# Mutations in a minibinder against a halobacterial output domain-containing protein

The target is the halobacterial output domain-containing protein from Natrarchaeobaculum aegyptiacum.

Target sequence: MTRSSPTDPDAPPKSVTATVVEAVATHKNVDPVALEPPLHDVIDTDALETLFAPTRRGPRSGSVTFVYDDLQVTVDADGTVDVEELE

Starting binder sequence: QRRRRVAQIPVGNNVVPPEPPREDGDRLWRRFYVLEKDASGRPRLQLRIDLEAPSDPDDQISPETLASLLMSALGGDDPELRRRIEAALEALLQ

This is the structural model for those sequences.
């Protein structure tokens, strides 16, 4: 199972960017710090963070699906990241 | 010609879809996507954004933020294209 989730209650909250990097790196079985290309070359990570940032009335609902190399990555506002291989 | 026009395209048809807000139960959802033709000429999804409309319009995501995401999937830095995308998004998000 390569699905990432926020199940570690003792860790500081991760950014969306960090969560995506870790999920992709886990899928590819590589160290997150060595992931290439860097995520910010593939998608605007500042915009991604802003899209998923909570509002004053609460969290947004939504998802973003994008392509990273030969992978399709789906980020959901509930904090889950799904990584699937493209055909 | 039915080939790669999606990938070379004016903003309004393929980057910011002209879809109205859709309802799912008592919630409104908007979808934005970028398609690009692969080597075989088939359209492939490069980016899809699904967002629920916020209950407070002041919490609406900015056109600039959405444009930045869409532009990253288009693989370029074309200021005129960005401006056209932002203008289209302002209209859609109203």
């Amino acid at each position: 199972m390569t699905r990432s989730s926020p199940t570690d209650p003792d860790a500081p909250p991760k950014s969306v960017t960090a969560t995506v990097v870790e999920a992709v790196a886990t899928h590819k079985n590589v160290d997150p710090v060595a992931l290439e290309p860097p995520l910010h070359d593939v998608i605007d990570t500042d915009a991604l963070e802003t899209l998923f940032a909570p509002t004053r009335r609460g969290p947004r609902s939504g998802s973003v699906t994008f392509v990273y190399d030969d992978l399709q990555v789906t980020v959901d506002a509930d904090g889950t990241v799904d990584v699937e291989e493209l055909e | 010609q039915r080939r790669r026009r999606v990938a070379q395209i004016p903003v309004g048809n393929n980057v910011v879809p002209p879809e109205p807000p859709r309802e799912d139960g008592d919630r409104l959802w908007r979808r934005f996507y970028v398609l690009e033709k692969d080597a075989s000429g088939r359209p492939r999804l490069q980016l899809r954004i699904d967002l629920e409309a916020p209950s407070d319009p002041d919490d609406q995501i900015s056109p600039e933020t959405l444009a930045s995401l869409l532009m990253s999937a288009l693989g370029g830095d074309d200021p005129e294209l960005r401006r056209r995308i932002e203008a289209a998004l302002e209209a859609l998000l109203q």

All structures and binding outcomes here are computed predictions, not measurements.

1. The Q46L, T65Q variant comes out behind the starting design, the initial reference, in the prediction. Binder strand position 46 keeps its backbone hydrogen bond with target Val67. In the binder's first helix, Thr65 rests against target Ala47 and Thr50, whereas the longer Gln65 keeps only Thr50, and binder Leu69 loses target Leu51. Looser helix packing may be the cause.

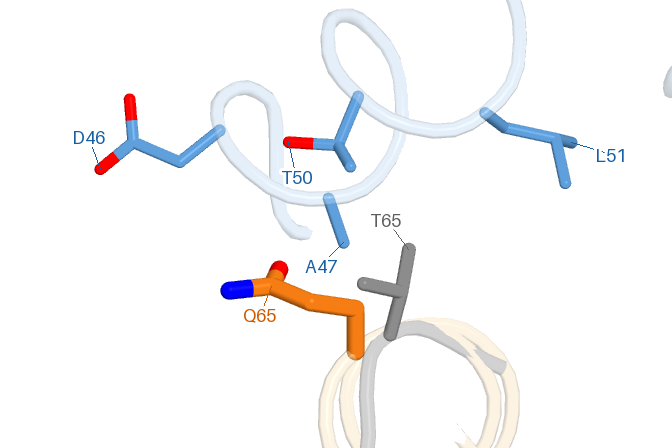
T65Q beside target Asp46, Ala47, Thr50 and Leu51, with the old side chain gray, the new one orange and target residues blue. Here and below, any dashes link polar atoms that lie close in one sampled model; the text follows the consensus of the predictions, so the two can differ.

2. With L45F and T65N, the design falls behind in the prediction. Phe45, on the binder strand, only grazes target Val67. Asn65 stays against target Thr50 but exchanges packing on Ala47 for hydrogen bonds to the Ala47 and Leu51 backbone, perhaps a poor trade for threonine's nonpolar contact.

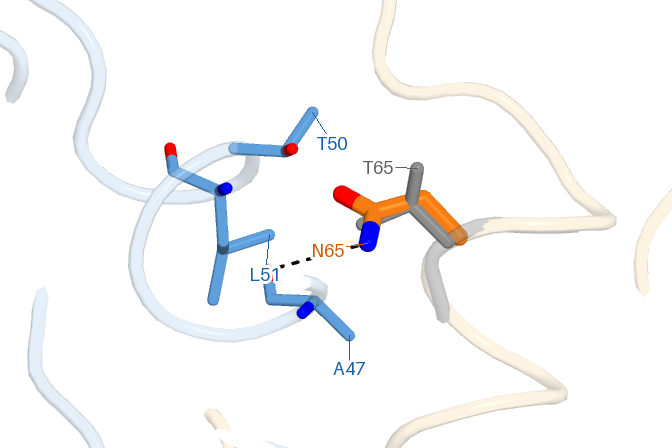
T65N with target Ala47, Thr50 and Leu51.

3. The prediction places W29L with S68K behind the reference. Binder Trp29 lies over target Ser61 and Gly62, while the smaller leucine makes no lasting contact. In the helix, position 68 shifts from target Asp44 to Ala47. Losing the broad aromatic surface is a plausible cost, though the mutations are not separated.

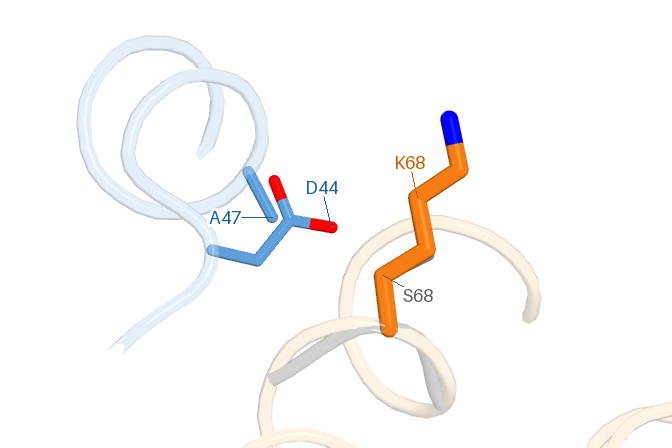
S68K near target Asp44 and Ala47.

4. Q46E and E52D together come out behind in the prediction. Both strand positions retain their backbone pairing, with target Val67 and Ser61 respectively. Asp52, however, lacks the additional hydrogen bond that Glu52 makes to Ser61, and binder Trp29 also loses that serine. Aspartate may be too short here.

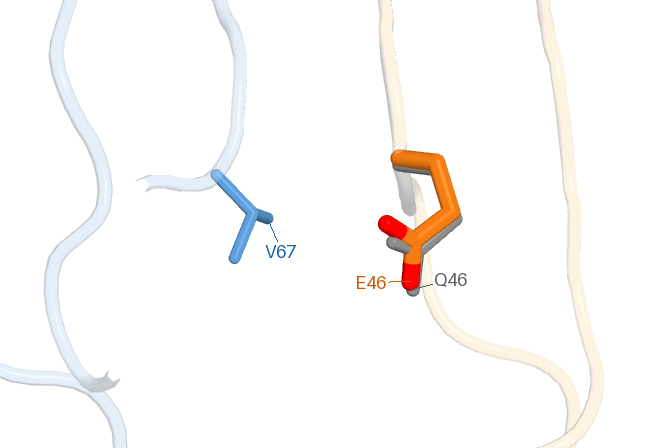
Q46E opposite target Val67.

5. Combining D56E with L66E leaves the design far behind in the prediction. Glu56 preserves the binder loop's salt bridge to target Arg57, so suspicion falls on helix position 66, where leucine lightly touches target Leu51 and glutamate has no stable contact. A charge there may unsettle hydrophobic packing; the backbone bond from binder Gln46 to target Val67 also disappears.

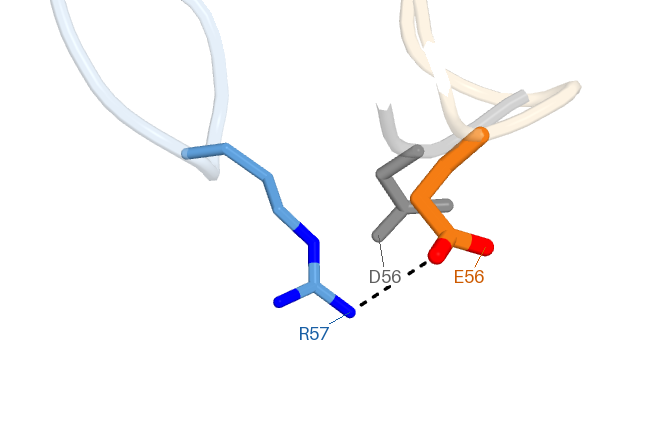
D56E beside target Arg57.

6. L47N with D50S comes out far behind in the prediction. Binder Ser50 still pairs with the target Ser63 backbone, but Gln46 loses its bond to target Val67. Binder Leu47 skims target Ile43, Val64, Thr65 and Phe66, a largely nonpolar patch. Although Asn47 settles against Phe66, its amide probably suits these surroundings poorly.

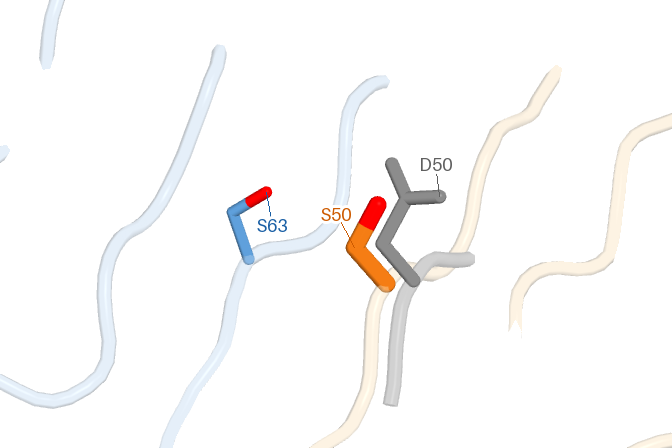
D50S opposite target Ser63.

7. The variant carrying L51K and I61A falls far behind in the prediction. In the reference, binder Leu51 meets the target's own Leu51, and binder Ile61 rests on target Thr50 and Arg60. The variant cannot be placed reliably on the target, so its contacts are unknown. Adding charge and removing bulk may disrupt this hydrophobic junction.

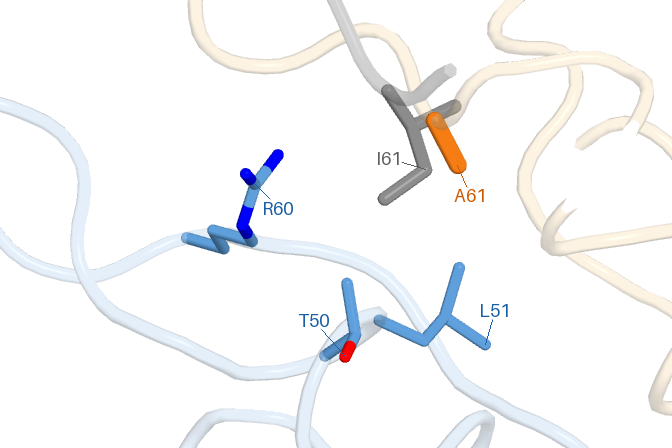
I61A with target Thr50, Leu51 and Arg60.

8. For L47D with D50E, the prediction is far behind the reference. Glu50 maintains backbone pairing with target Ser63, and Asp47 lies against target Phe66, so no lost contact explains the result. As with variant 6, a likely cost is moving a polar group at binder position 47 from water into a nonpolar patch.

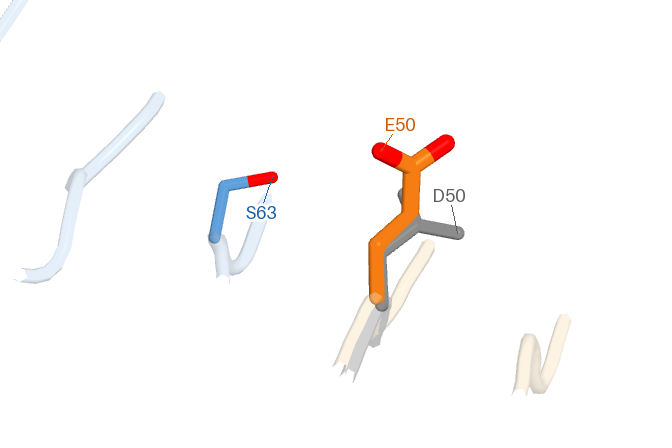
D50E opposite target Ser63.

9. Q46M with E52Q comes out level in the prediction, and the reference is retained. Met46 adds side-chain packing to the backbone bond with target Val67, without evident benefit. Gln52 reproduces glutamate's contacts with target Ser61, suggesting, alongside variant 4, that length matters more than charge there.

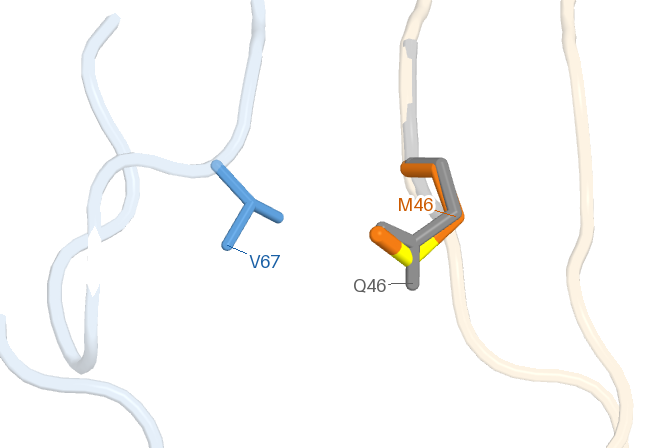
Q46M opposite target Val67.

10. I61K and L69V put the design far behind in the prediction. Binder Lys61 hydrogen-bonds to the backbone of target Thr50 and Ala53 but brings a positive charge near target Arg60. In the helix, Leu69 spans target Ile43, Ala47, Leu48 and Leu51, while the shorter valine misses the leucines. Repulsion and lost packing may both contribute.

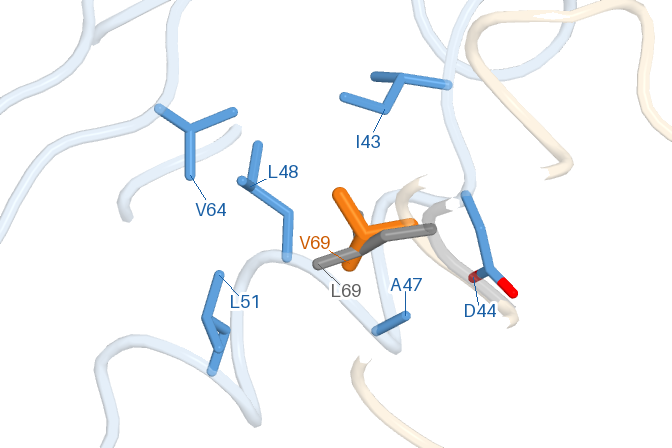
L69V among target Ile43, Asp44, Ala47, Leu48, Leu51 and Val64.

11. The loop mutations D56L and D59G come out behind in the prediction. Binder Asp56 forms a salt bridge with target Arg57, and Asp59 contacts target Thr55 and Arg60; neither replacement engages the target consistently. Binder Asp58 and Gln60 take over Arg57 and Thr55 respectively, apparently without fully compensating.

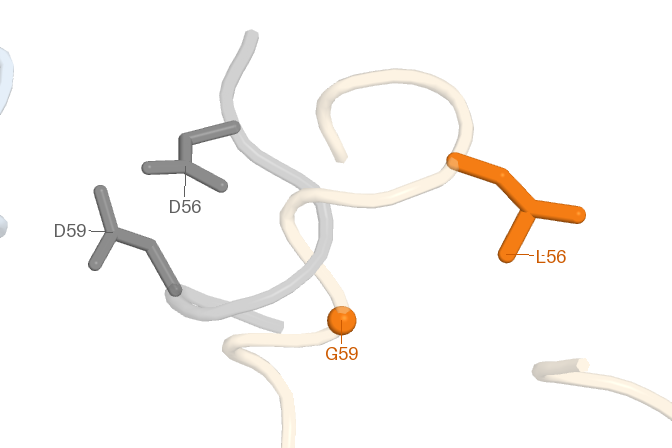
D59G and D56L, with the old binder laid onto the new pose and no target residue close enough to draw.

12. P17V with L51M comes out ahead in the prediction, and this variant becomes the reference. Binder Met51 keeps leucine's contact with target Leu51 and extends to target Arg60, Ser61 and Gly62. Binder Arg48 also gains packing and a hydrogen bond with target Thr65. The long, flexible methionine is a plausible contributor, but position 17, despite having no persistent target contact, could act through the fold.

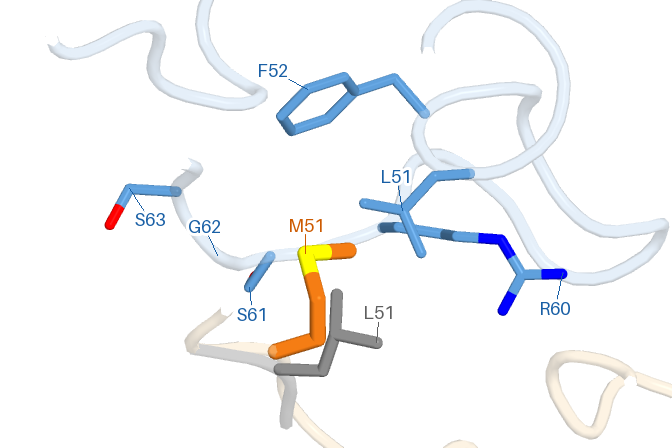
L51M among target Leu51, Phe52, Arg60, Ser61, Gly62 and Ser63.

13. The prediction puts W29F with Q46V behind the new reference. Val46 preserves backbone pairing with target Val67, while Phe29 retains target Ser61 but loses Gly62. Binder Met51 loses Ser61, and Arg48 gives up its added contacts with target Thr65. As in variant 3, a smaller residue at 29 may cover the target less well.

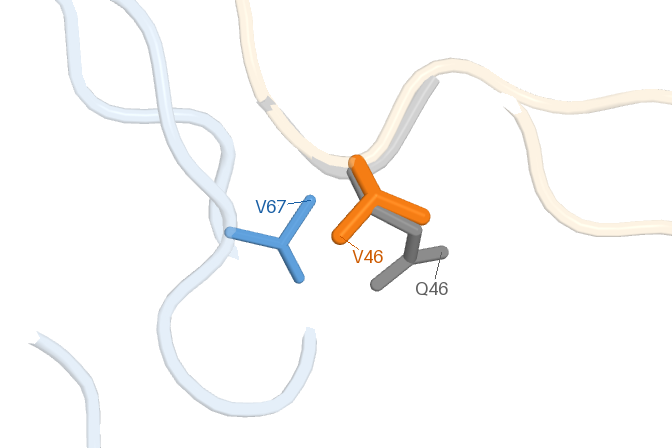
Q46V opposite target Val67.

14. F32H and D50E move the design ahead in the prediction, and both are carried into the reference. Neither residue at binder strand position 32 holds a target contact, and Glu50 pairs with target Ser63 just as aspartate does. Binder Leu45 gains packing against target Thr65, but the contacts offer little explanation. The result does suggest that L47D was the liability in variant 8.

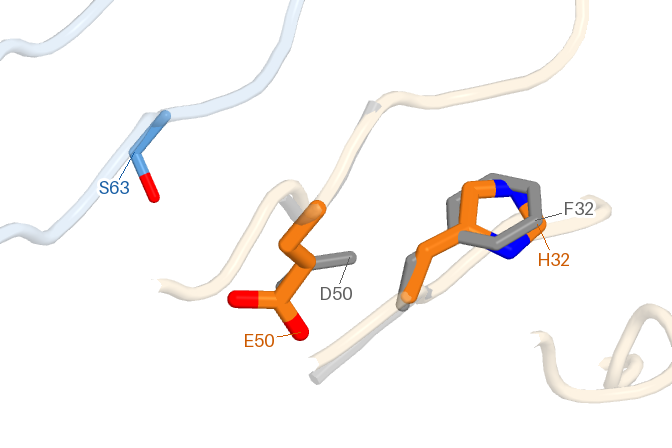
D50E and F32H, shown with target Ser63.

15. Q46V with D58A finishes level with the reference in the prediction and is not adopted. The backbone bond from position 46 to target Val67 persists, and loop position 58 has no regular target partner before or after. Valine thus appears tolerated at 46, pointing to W29F as the likelier cost in variant 13.

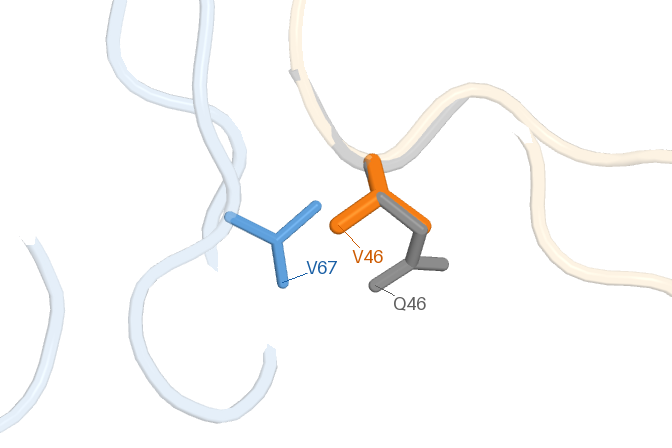
Q46V beside target Val67.

16. Introducing I61R and S68K sets the design behind in the prediction. Binder Ile61 now rests on target Leu51, a contact that arginine loses, while Lys68 leans on target Ala47. Binder Asp56 switches its salt bridge from target Arg57 to Arg56, and Asp59 loses its bond to target Arg60. A positive residue at 61 may disturb the loop beside these arginines.

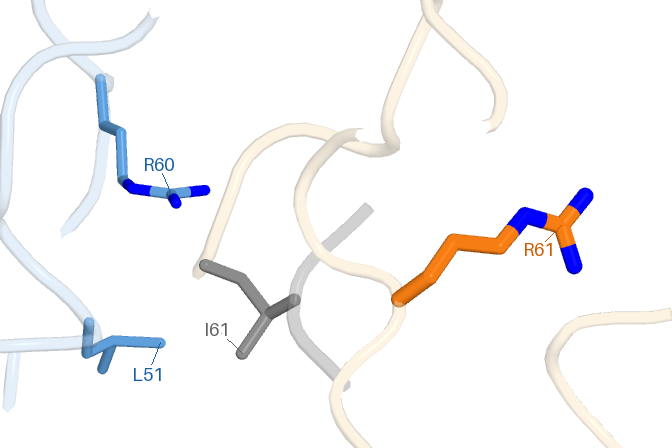
I61R near target Leu51 and Arg60.

17. R48D with E50I comes out behind in the prediction. Backbone pairing with target Thr65 and Ser63 survives, but Asp48 lacks arginine's packing and extra hydrogen bond on Thr65, and binder Leu45 loses that threonine too. The shorter, oppositely charged residue at 48 or the loss of polarity at 50 could be responsible.

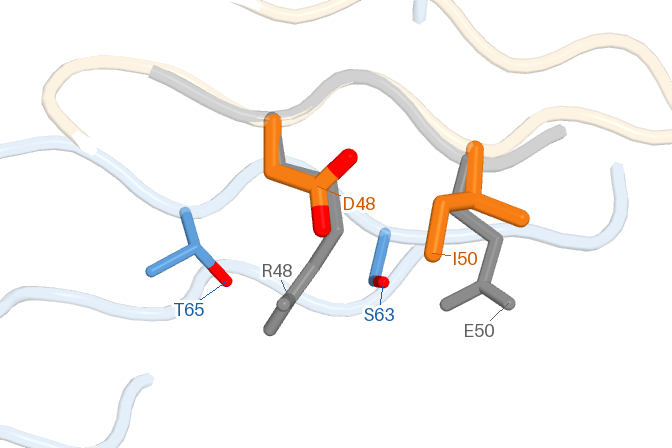
R48D and E50I opposite target Ser63 and Thr65.

18. The R44V, S72P variant lands behind in the prediction. Strand position 44 makes no sustained target contact in either form. Binder Ser72 sits against target Ile43 and hydrogen-bonds to the Asp44 backbone, whereas proline only brushes target Val42 and Asp44. Proline lacks the hydroxyl and may also distort the helix.

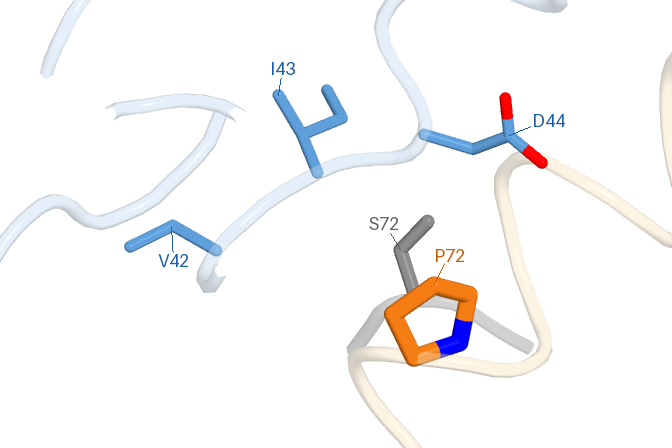
S72P near target Val42, Ile43 and Asp44.

19. R48K with D56Q comes out about even in the prediction, leaving the reference unchanged. Lys48 keeps only backbone pairing with target Thr65, and Gln56 rests against target Arg57 without a salt bridge. Neither that bridge nor the Arg48 side-chain contacts appear essential, so their loss alone probably does not explain variants 11 and 17.

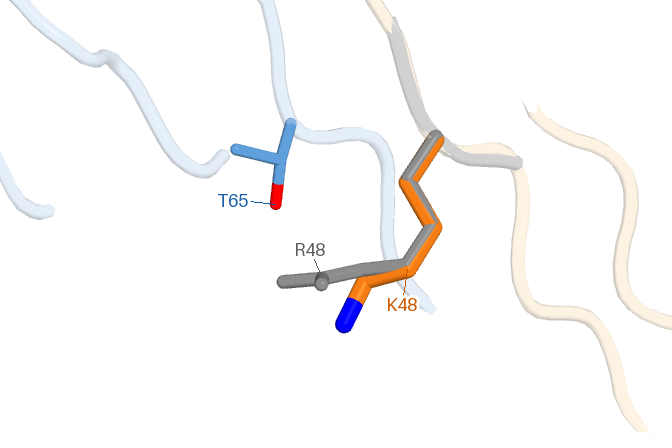
R48K opposite target Thr65.

The best design overall is variant 14, which carries P17V, F32H, D50E and L51M. It comes out ahead of the starting design in the prediction, with a confidently modelled interface.

Final binder sequence: QRRRRVAQIPVGNNVVVPEPPREDGDRLWRRHYVLEKDASGRPRLQLRIEMEAPSDPDDQISPETLASLLMSALGGDDPELRRRIEAALEALLQ

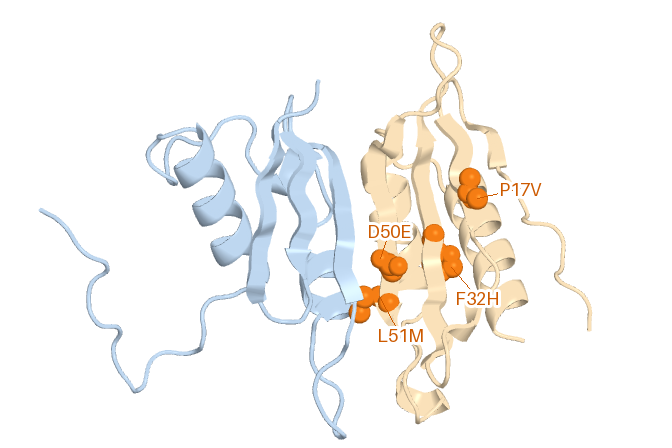
The final complex, with the target pale blue, the binder pale orange and side chains that differ from the start as orange spheres.

The predictions favor a binder strand whose positions 46, 48, 50 and 52 pair through the backbone with target Val67, Thr65, Ser63 and Ser61. Position 46 appears to accept glutamine, methionine or valine. The better variants have arginine or lysine at 48, glutamate at 50, and glutamate or glutamine at 52. Between these, nonpolar binder side chains are favored: Leu47 against target Phe66, Ile49 against Val64, and Met51 reaching Leu51, Phe52 and the stretch from Arg60 to Gly62. Binder Trp29 covers target Gly62 from another strand.

Along the binder helix, the predictions favor Thr65 and Leu69 against the target helix around Ala47 and Leu51, leucine at 66, and Ser72 bonded to the target Asp44 backbone. The binder loop does best with isoleucine at 61 and polar residues at 56 and 59 facing target Arg57, Thr55 and Arg60. Because mutations were paired, individual liabilities are inferred, but the predictions argue against polar residues at binder position 47, charges at 51, 61 or 66, smaller side chains at 29 or 69, aspartate at 48 or 52, and proline at 72.